Biochemist: The target is small ribosomal subunit protein bS6 from the PVC group: MRRYEAMVIFPGEMDTEQLNAAVEAVRKEVEAAGGTVDNVTRMGKRTFARILQSPRKLAEGYYVLYELRLDPAKVDALRGRLALRDEVYRVQIVRIEEREQAAGSVRSKDEPGEAVGAEADKR
The starting binder is a nanobody, numbered sequentially: QVQLQESGGGLVQAGGSLRLSCAASGNISSINSAGWYRQAPGKEREFVAGIRGGETYYADSVKGRFTISRDNAKNTVYLQMNSLKPEDTAVYYCAASFVGNYKEYWGQGTQVTVSS

Backbone model:
């Protein structure tokens, strides 16, 4: 089991009930893959830096961060399952490389930033 | 009524190849997303491969051996399975959704048996 962060973007035109159902459905997919969701943070609605994103012409999305534990061998299958869901605009899963926390260590640089691309795995 | 019809399953020797097809018919639009899943005896159903837009997704256990593709003109999704192993033995299910309809449709499944 390793720790991961999954950033999932849902369409900005969803109403509250649709968003709540979508957020729960993603949690269930993590659990179905044998994972555990430790925390879910709704980061709010954000405007995309690039409105002409290939899958849809979305101007805004709801960013939801999942902190989870999962067998590394299951990560690609989970990503595929999530990416095929129609209500998921984008998903990115990165491994948390939490080194031993030294006194004074600051984790301020992991801000998701604007969604300017899918492969910001180290940026 | 929307129907997904799988074909191409059967018995094959280890190291061999099979190509599965999933043809969509009925009152349908274009395929939005599609995937292949499998369930071996005594196991839970698992994701194998998926396609949405121009992107493809694979479970770790099939990467490099299986290729998903689609033919939009035929509303058909394929799974090319190469270098088959006995552990690939399972019932394979096709699932798809269509543009303008977020409902997920499932086929009845096709048996793939890989003999050692």
């Amino acid at each position: 089991m390793r720790r991961y962060e999954a950033m999932v973007i849902f369409p900005g035109e969803m109403d509250t009930e649709q968003l709540n159902a979508a957020v729960e459905a993603v949690r269930k997919e993590v659990e179905a893959a044998g994972g555990t969701v430790d925390n879910v943070t709704r980061m709010g609605k954000r405007t995309f830096a690039r409105i002409l994103q290939s899958p849809r012409k979305l101007a805004e999305g709801y960013y939801v961060l999942y902190e989870l534990r999962l067998d590394p061998a299951k990560v690609d299958a989970l990503r595929g399952r999530l990416a095929l869901r129609d209500e998921v605009y984008r998903v990115q899963i990165v491994r948390i490389e939490e080194r031993e926390q030294a006194a004074g260590s600051v984790r301020s640089k992991d801000e998701p930033g604007e969604a300017v691309g899918a492969e910001a795995d180290k940026r | 009524q929307v129907q997904l019809q799988e074909s191409g399953g059967g018995l094959v020797q280890a190291g061999g190849s099979l190509r599965l097809s999933c043809a969509a018919s009925g009152n349908i639009s274009s395929i939005n997303s599609a995937g292949w899943y499998r369930q071996a005896p005594g196991k839970e159903r698992e994701f194998v491969a998926g396609i949405r837009g121009g992107e493809t997704y694979y479970a770790d256990s099939v990467k490099g051996r299986f290729t998903i593709s689609r033919d939009n003109a035929k509303n058909t999704v394929y799974l090319q399975m190469n270098s088959l192993k006995p552990e690939d033995t399972a019932v394979y299910y096709c699932a798809a959704s269509f543009v303008g309809n977020y409902k997920e449709y499932w086929g009845q499944g096709t048996q793939v048996t890989v003999s050692s």
Where does it sit?

Structural biologist: On the target helix around Asp76 to Leu84 and the following loop. Binder Phe47 and Tyr57 lie against the helix, Arg52 hydrogen-bonds to target backbone, and Asn32 and Ser97 to target Asp86. All structures and binding effects here are computed, not measured.

Biochemist: The first trial is Gly50Gln/Arg52Leu/Tyr57Val. Gly50 grazes target Leu84, Arg52 bonds to target backbone around Ala83, and Tyr57 covers target Gly80, Ala83 and Leu84. Does this damage the interface?

Structural biologist: Yes, predicted binding suffers badly, and no reliable pose emerges. Leucine cannot supply arginine's hydrogen bonds and valine covers less helix, though neither swap is isolated.

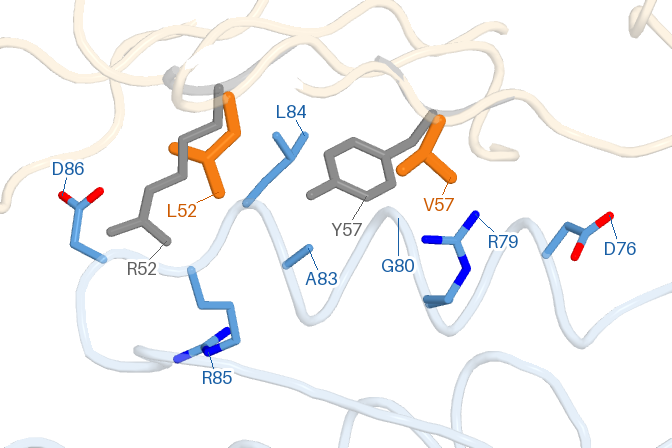
Arg52Leu/Tyr57Val on the earlier pose near target Gly80, Ala83 and Leu84, with old side chains gray, new ones orange and target residues blue. These views use one predicted model apiece and draw its polar contacts as dashes; the text counts only contacts that most of the models share.

Biochemist: Take Ser97Thr/Val99Leu/Asn101Glu, in CDR3. Ser97 bonds to target Asp86, Asn101 brushes it, and Val99 has no steady partner. Is association less stable?

Structural biologist: No, it is predicted to be more stable, making this the current lead. Thr97 rests against target Asp86 and Leu99 reaches target Pro55, while binder Tyr102 bonds to target Glu13 and binder Glu104 pairs with target Arg81. Leucine's extra reach may help, but credit is shared.

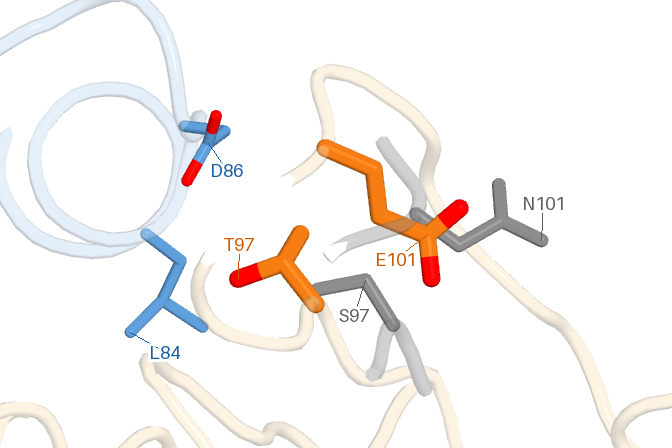
Ser97Thr/Asn101Glu with target Leu84 and Asp86.

Biochemist: Tyr102 bonds to target Glu13 and lies against target Arg56, Asp86 and Glu87. Does Tyr102Asp improve affinity over the current lead?

Structural biologist: No, predicted affinity is much poorer. Asp102 holds no steady contact, probably being too short and badly charged for these acidic neighbors.

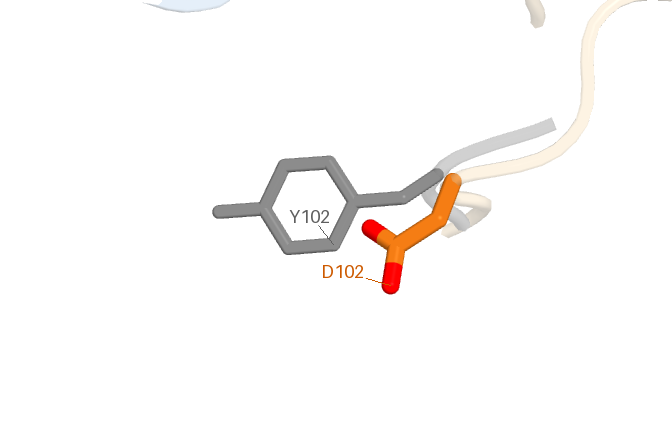
Tyr102Asp, with no target residue close enough to draw.

Biochemist: Arg52 bonds to the backbone of target Ala83, Arg85 and Val88. Does Arg52Lys harm the interface?

Structural biologist: No, it likely benefits binding and becomes the current lead. Lys52 bonds to the backbone of target Ala83, Val88 and Tyr89 and touches target Pro55. Binder Asn32, Phe98 and Leu99 gain contact with target Arg56, so lysine may suit this particular loop arrangement.

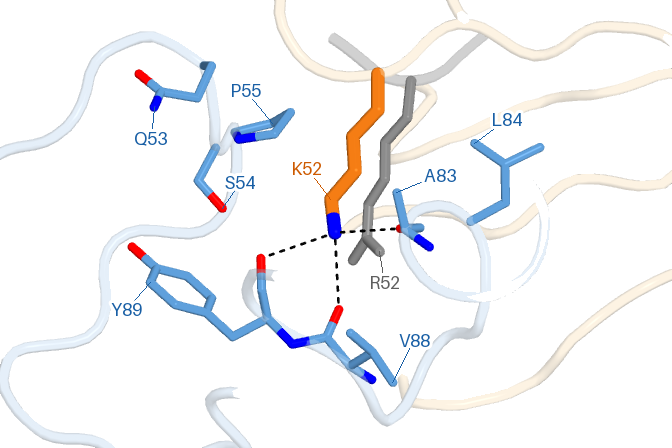
Arg52Lys with target Pro55, Ala83, Val88 and Tyr89.

Biochemist: Consider Ser33Gly/Lys52Arg/Glu101Ala. Ser33 bonds to target Leu84's backbone, Lys52 makes those backbone bonds, and Glu101's backbone bonds to target Arg56. Does association weaken?

Structural biologist: Yes, sharply, in the prediction. The pose shifts: Arg52 still finds target backbone, but Gly33 only skims target Leu84 and Ala101 loses contact. Binder Asn32 and Phe98 release target Arg56, which may contribute.

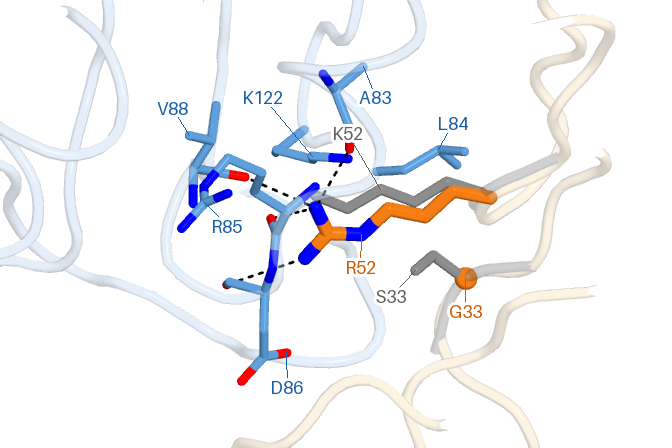
Lys52Arg/Ser33Gly with target Ala83, Leu84, Arg85 and Val88.

Biochemist: In the current lead, Tyr102 touches target Pro11, Arg56 and Asp86 and bonds to target Glu13. Does Tyr102Asn raise affinity?

Structural biologist: No, computed affinity falls steeply. Asn102 merely brushes target Asp86. Since a neutral replacement also loses, the ring's size and reach probably matter beyond charge.

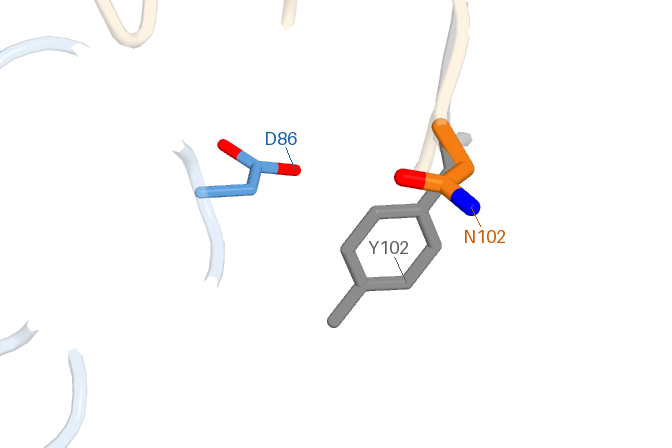
Tyr102Asn with target Asp86.

Biochemist: What about Ser33Phe/Glu55Leu/Ala59Met? Ser33 sits against target Leu84, Glu55 has no steady partner, and Ala59 grazes target Ala77. Does binding suffer?

Structural biologist: Yes, likely severely, with no dependable pose. Phenylalanine may crowd target Leu84, though the other swaps could contribute.

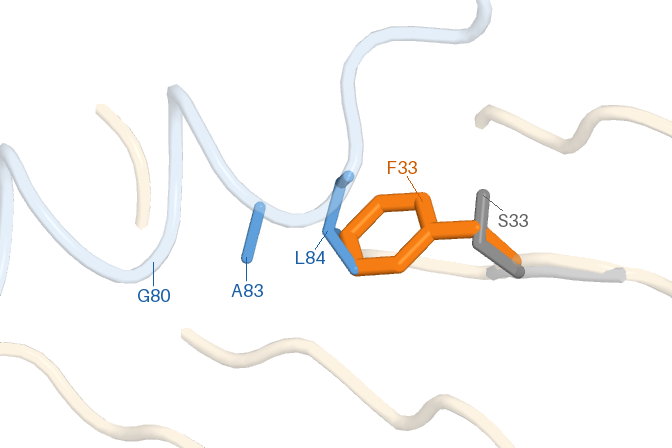
Ser33Phe on the earlier pose near target Gly80, Ala83 and Leu84.

Biochemist: In Glu55Asp/Leu99Val/Glu101Leu, Glu55 starts without a partner, Leu99 touches target Pro55 and Arg56, and Glu101 bonds to that arginine. Is the complex less stable?

Structural biologist: Yes, modelled stability drops. Val99 keeps only target Pro55, while Asp55 and Leu101 hold nothing steadily. A looser grip on target Arg56 may be responsible.

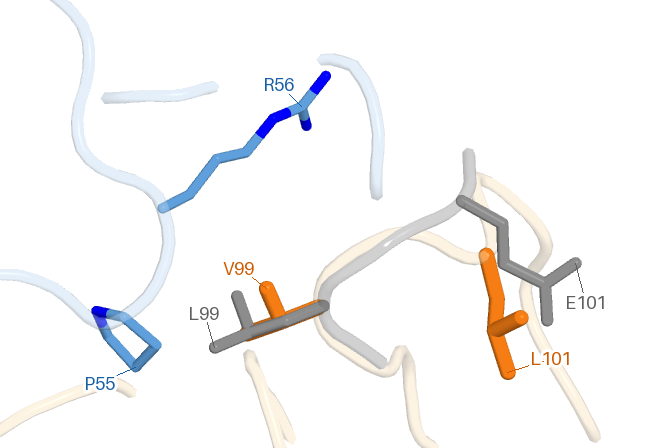
Leu99Val/Glu101Leu with target Pro55 and Arg56.

Biochemist: Next is Asn32Gln/Gly53Met/Phe98Glu. Asn32 and Phe98's backbone engage target Arg56, and Gly53 skims target Gln53 and Pro55. Is affinity better?

Structural biologist: No, it is expected to be far poorer. All the new side chains only graze the target, and binder Glu101 and Tyr102 also lose target Arg56, suggesting that the loops are disturbed.

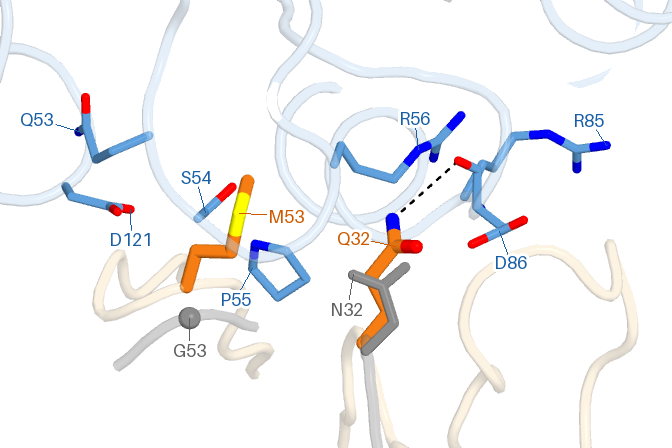
Asn32Gln/Gly53Met with target Ser54, Pro55, Arg56 and Asp86.

Biochemist: For Gly35Ala/Lys52Arg/Tyr58Trp, Gly35 barely meets target Leu84, Lys52 bonds to target backbone, and Tyr58 brushes target Asp76 and Ala77. Is the interface damaged?

Structural biologist: Yes, predicted binding suffers greatly. Ala35 and Trp58 remain marginal, and Arg52 bonds to backbone but leaves target Pro55 and Tyr89. Contacts with target Arg56 disappear again, perhaps with too little compensation.

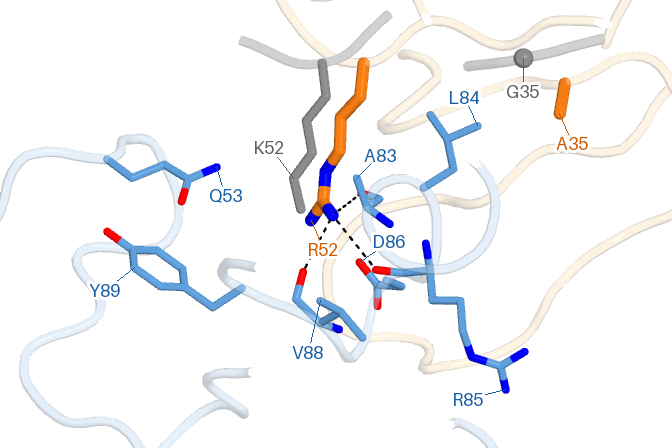
Lys52Arg/Gly35Ala with target Ala83, Leu84, Val88 and Tyr89.

Biochemist: Now Ser33Gly/Lys52Arg/Thr97Ser. Ser33 bonds to target Leu84, Lys52 to target backbone nearby, and Thr97 rests on target Asp86. Does association become less stable?

Structural biologist: No, predicted stability rises, and this becomes the current lead. The pose shifts. Gly33 barely touches, Arg52 bonds to the backbone of target Ala83, Arg85 and Val88, and Ser97 to that of target Leu84. Binder Tyr37 gains target Leu84, while binder Tyr57 and Tyr58 gain target Asp76. Ser33Gly/Lys52Arg lost alongside Glu101Ala, so Ser97, retained Glu101 or both probably enable this fit.

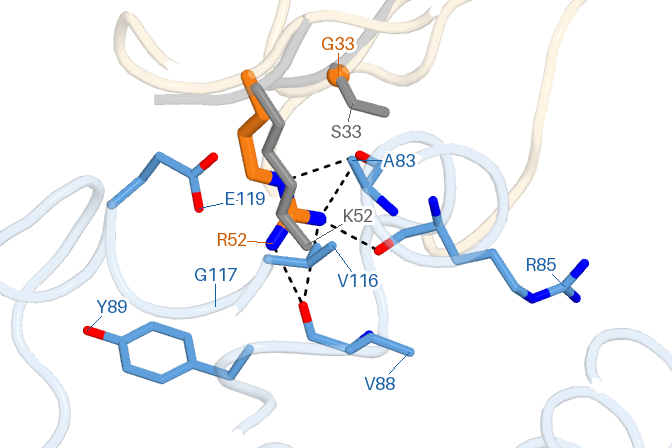
Lys52Arg/Ser33Gly with target Ala83, Arg85 and Val88.

Biochemist: Does Gly53Asn/Phe98Trp/Gly100Arg beat that affinity? Gly53 has no steady contact, Phe98 brushes target Asp86, and Gly100's backbone bonds to it.

Structural biologist: No, predicted affinity is much lower. Asn53 and Trp98 hardly touch. Arg100 keeps the bond and forms a salt bridge with target Glu13, but approaches positive target Arg56. That repulsion, or losing the new helix contacts, may outweigh the bridge.

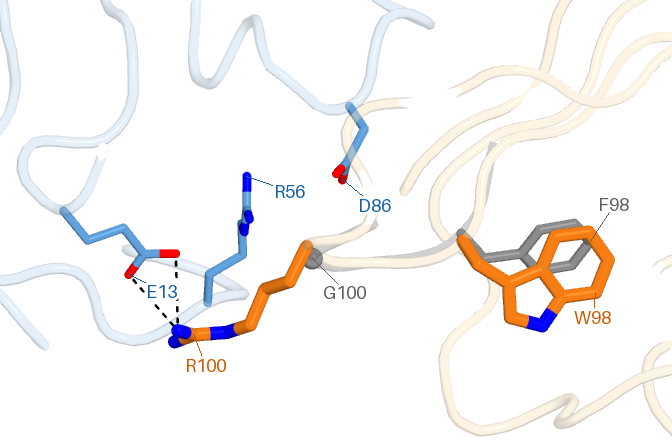
Gly100Arg/Phe98Trp with target Glu13, Arg56 and Asp86.

Biochemist: Take Arg52Lys/Glu55Asp/Leu99Ile. Arg52 holds target backbone, Glu55 is unpartnered, and Leu99 touches target Pro55. Does this hurt binding?

Structural biologist: Yes, likely a great deal. Lys52 misses target Arg85, Asp55 stays unpartnered, and Ile99 moves to target Arg56. Binder Tyr57 and Tyr58 lose target Asp76, so lysine's earlier advantage may depend on its surroundings.

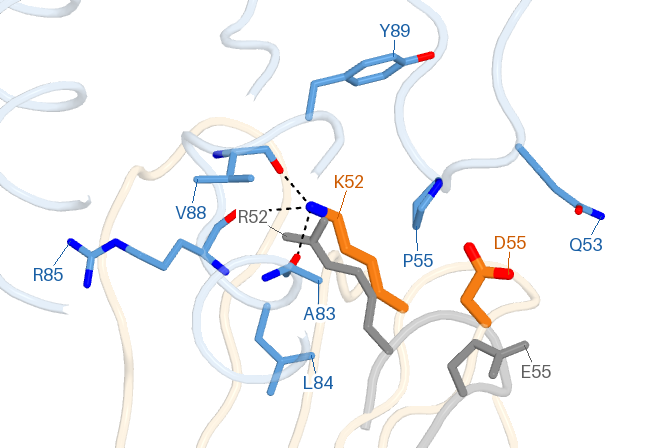
Arg52Lys/Glu55Asp with target Ala83, Arg85 and Val88.

Biochemist: Binder Thr56 has no steady target contact. Does Thr56Asp destabilize the complex?

Structural biologist: Yes, computed stability declines. Asp56 finds no partner either, and binder Trp106 loses target Leu84. The local contacts don't explain this.

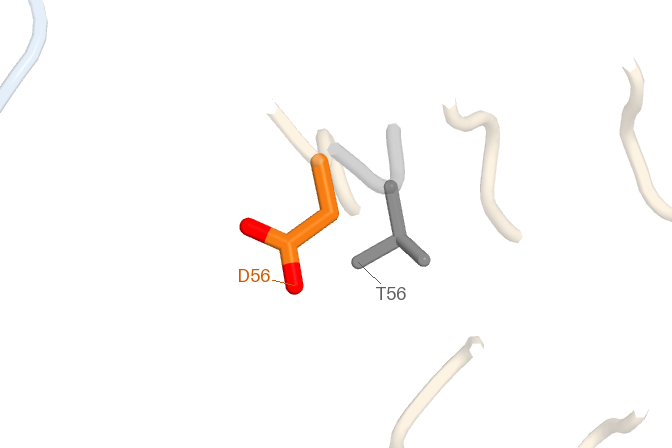
Thr56Asp, with no target residue near enough to show.

Biochemist: With Arg52Lys/Glu55Asp/Ser97Thr, Arg52 starts on target backbone, Glu55 is free, and Ser97 bonds to target Leu84. Does affinity improve?

Structural biologist: No, modelled affinity is far poorer. Lys52 keeps the backbone bonds and Asp55 stays free, but Thr97 only leans on target Asp86. Losing serine's bond and the tyrosine contacts with target Asp76 may undo the shifted fit.

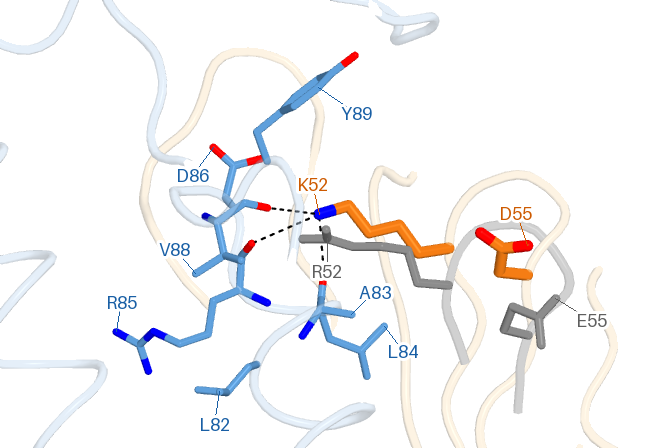
Arg52Lys/Glu55Asp with target Ala83, Leu84, Arg85 and Val88.

Biochemist: Consider Gly53Lys/Ser97Glu/Glu104Arg. Gly53 is unengaged, Ser97 meets target Leu84 and Asp86, and Glu104 forms a salt bridge with target Arg85, near target Glu87. Is the interface harmed?

Structural biologist: Yes, predicted binding suffers heavily, leaving no credible pose. Plausibly Glu97 repels target Asp86 and Arg104 repels target Arg85.

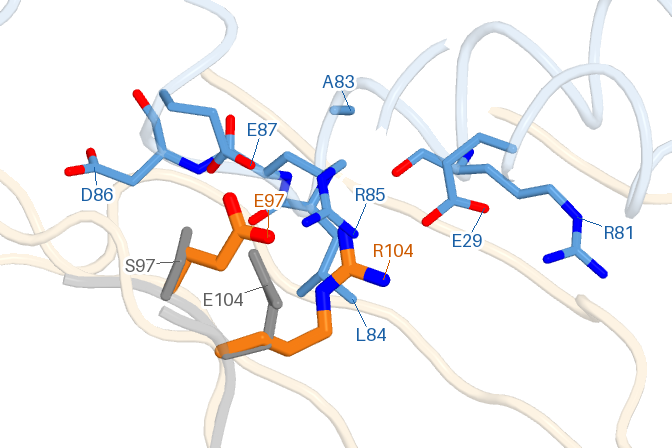
Glu104Arg/Ser97Glu on the earlier pose near target Leu84, Arg85, Asp86 and Glu87.

Biochemist: Tyr57 spans target Asp76, Arg79, Gly80, Ala83 and Val116. Does Tyr57Thr make association less stable?

Structural biologist: Yes, markedly so in the prediction. Thr57 reaches only target Asp76, and binder Tyr58 loses its bond there. A broad ring probably covers the small helix residues as threonine cannot.

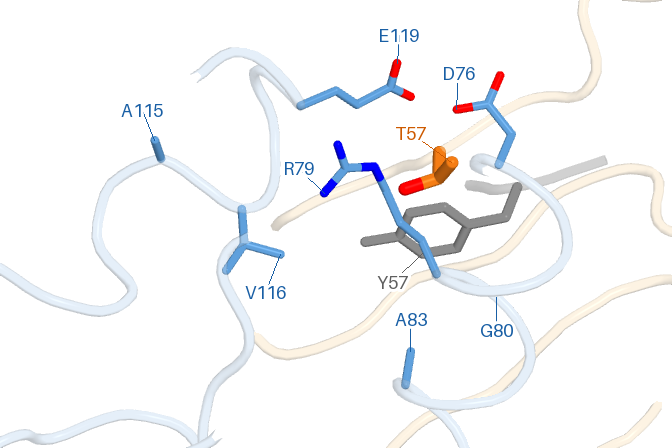
Tyr57Thr with target Asp76, Arg79, Gly80, Ala83 and Val116.

Biochemist: Which design is best overall?

Structural biologist: The one from the Ser33Gly/Lys52Arg/Thr97Ser trial, with a confidently modelled interface and far better predicted binding than the start. Its net swaps are Ser33Gly/Val99Leu/Asn101Glu: QVQLQESGGGLVQAGGSLRLSCAASGNISSINGAGWYRQAPGKEREFVAGIRGGETYYADSVKGRFTISRDNAKNTVYLQMNSLKPEDTAVYYCAASFLGEYKEYWGQGTQVTVSS

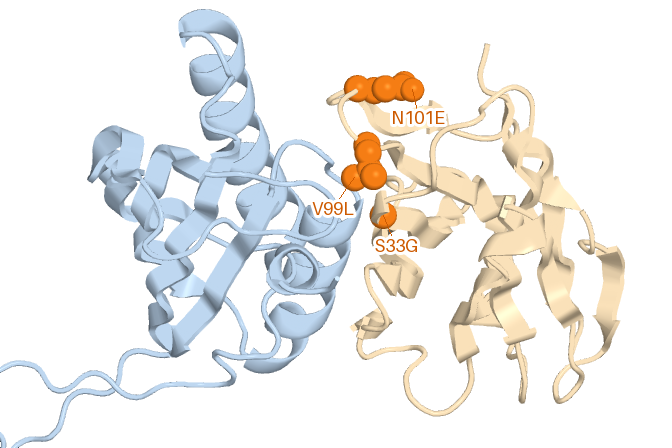
The final complex, target pale blue and binder pale orange, with side chains that differ from the start as orange spheres.

Biochemist: So what does this target want?

Structural biologist: The predictions favor tyrosine at binder position 57 across the helix and at 102 beside target Pro11, Glu13 and Asp86, the clearest single-swap evidence. Binder Tyr37, Phe47 and Trp106 add aromatic cover around target Arg81 and Leu84. Position 52 suits a positive donor to target backbone: lysine in the earlier pose, arginine alongside Gly33 and Ser97.

The favored design also has Leu99 on target Pro55, the backbone of Gly100 and Glu101 bonded to target Asp86, and binder Lys63 and Glu104 paired with target Asp76 and Arg85. The predictions argue against shrinking Tyr57 or Tyr102 and against aspartate at binder position 56. More tentatively, since those swaps came in groups, they disfavor bulk at binder positions 33 and 53, and like charges facing target Arg56, Arg85 or Asp86.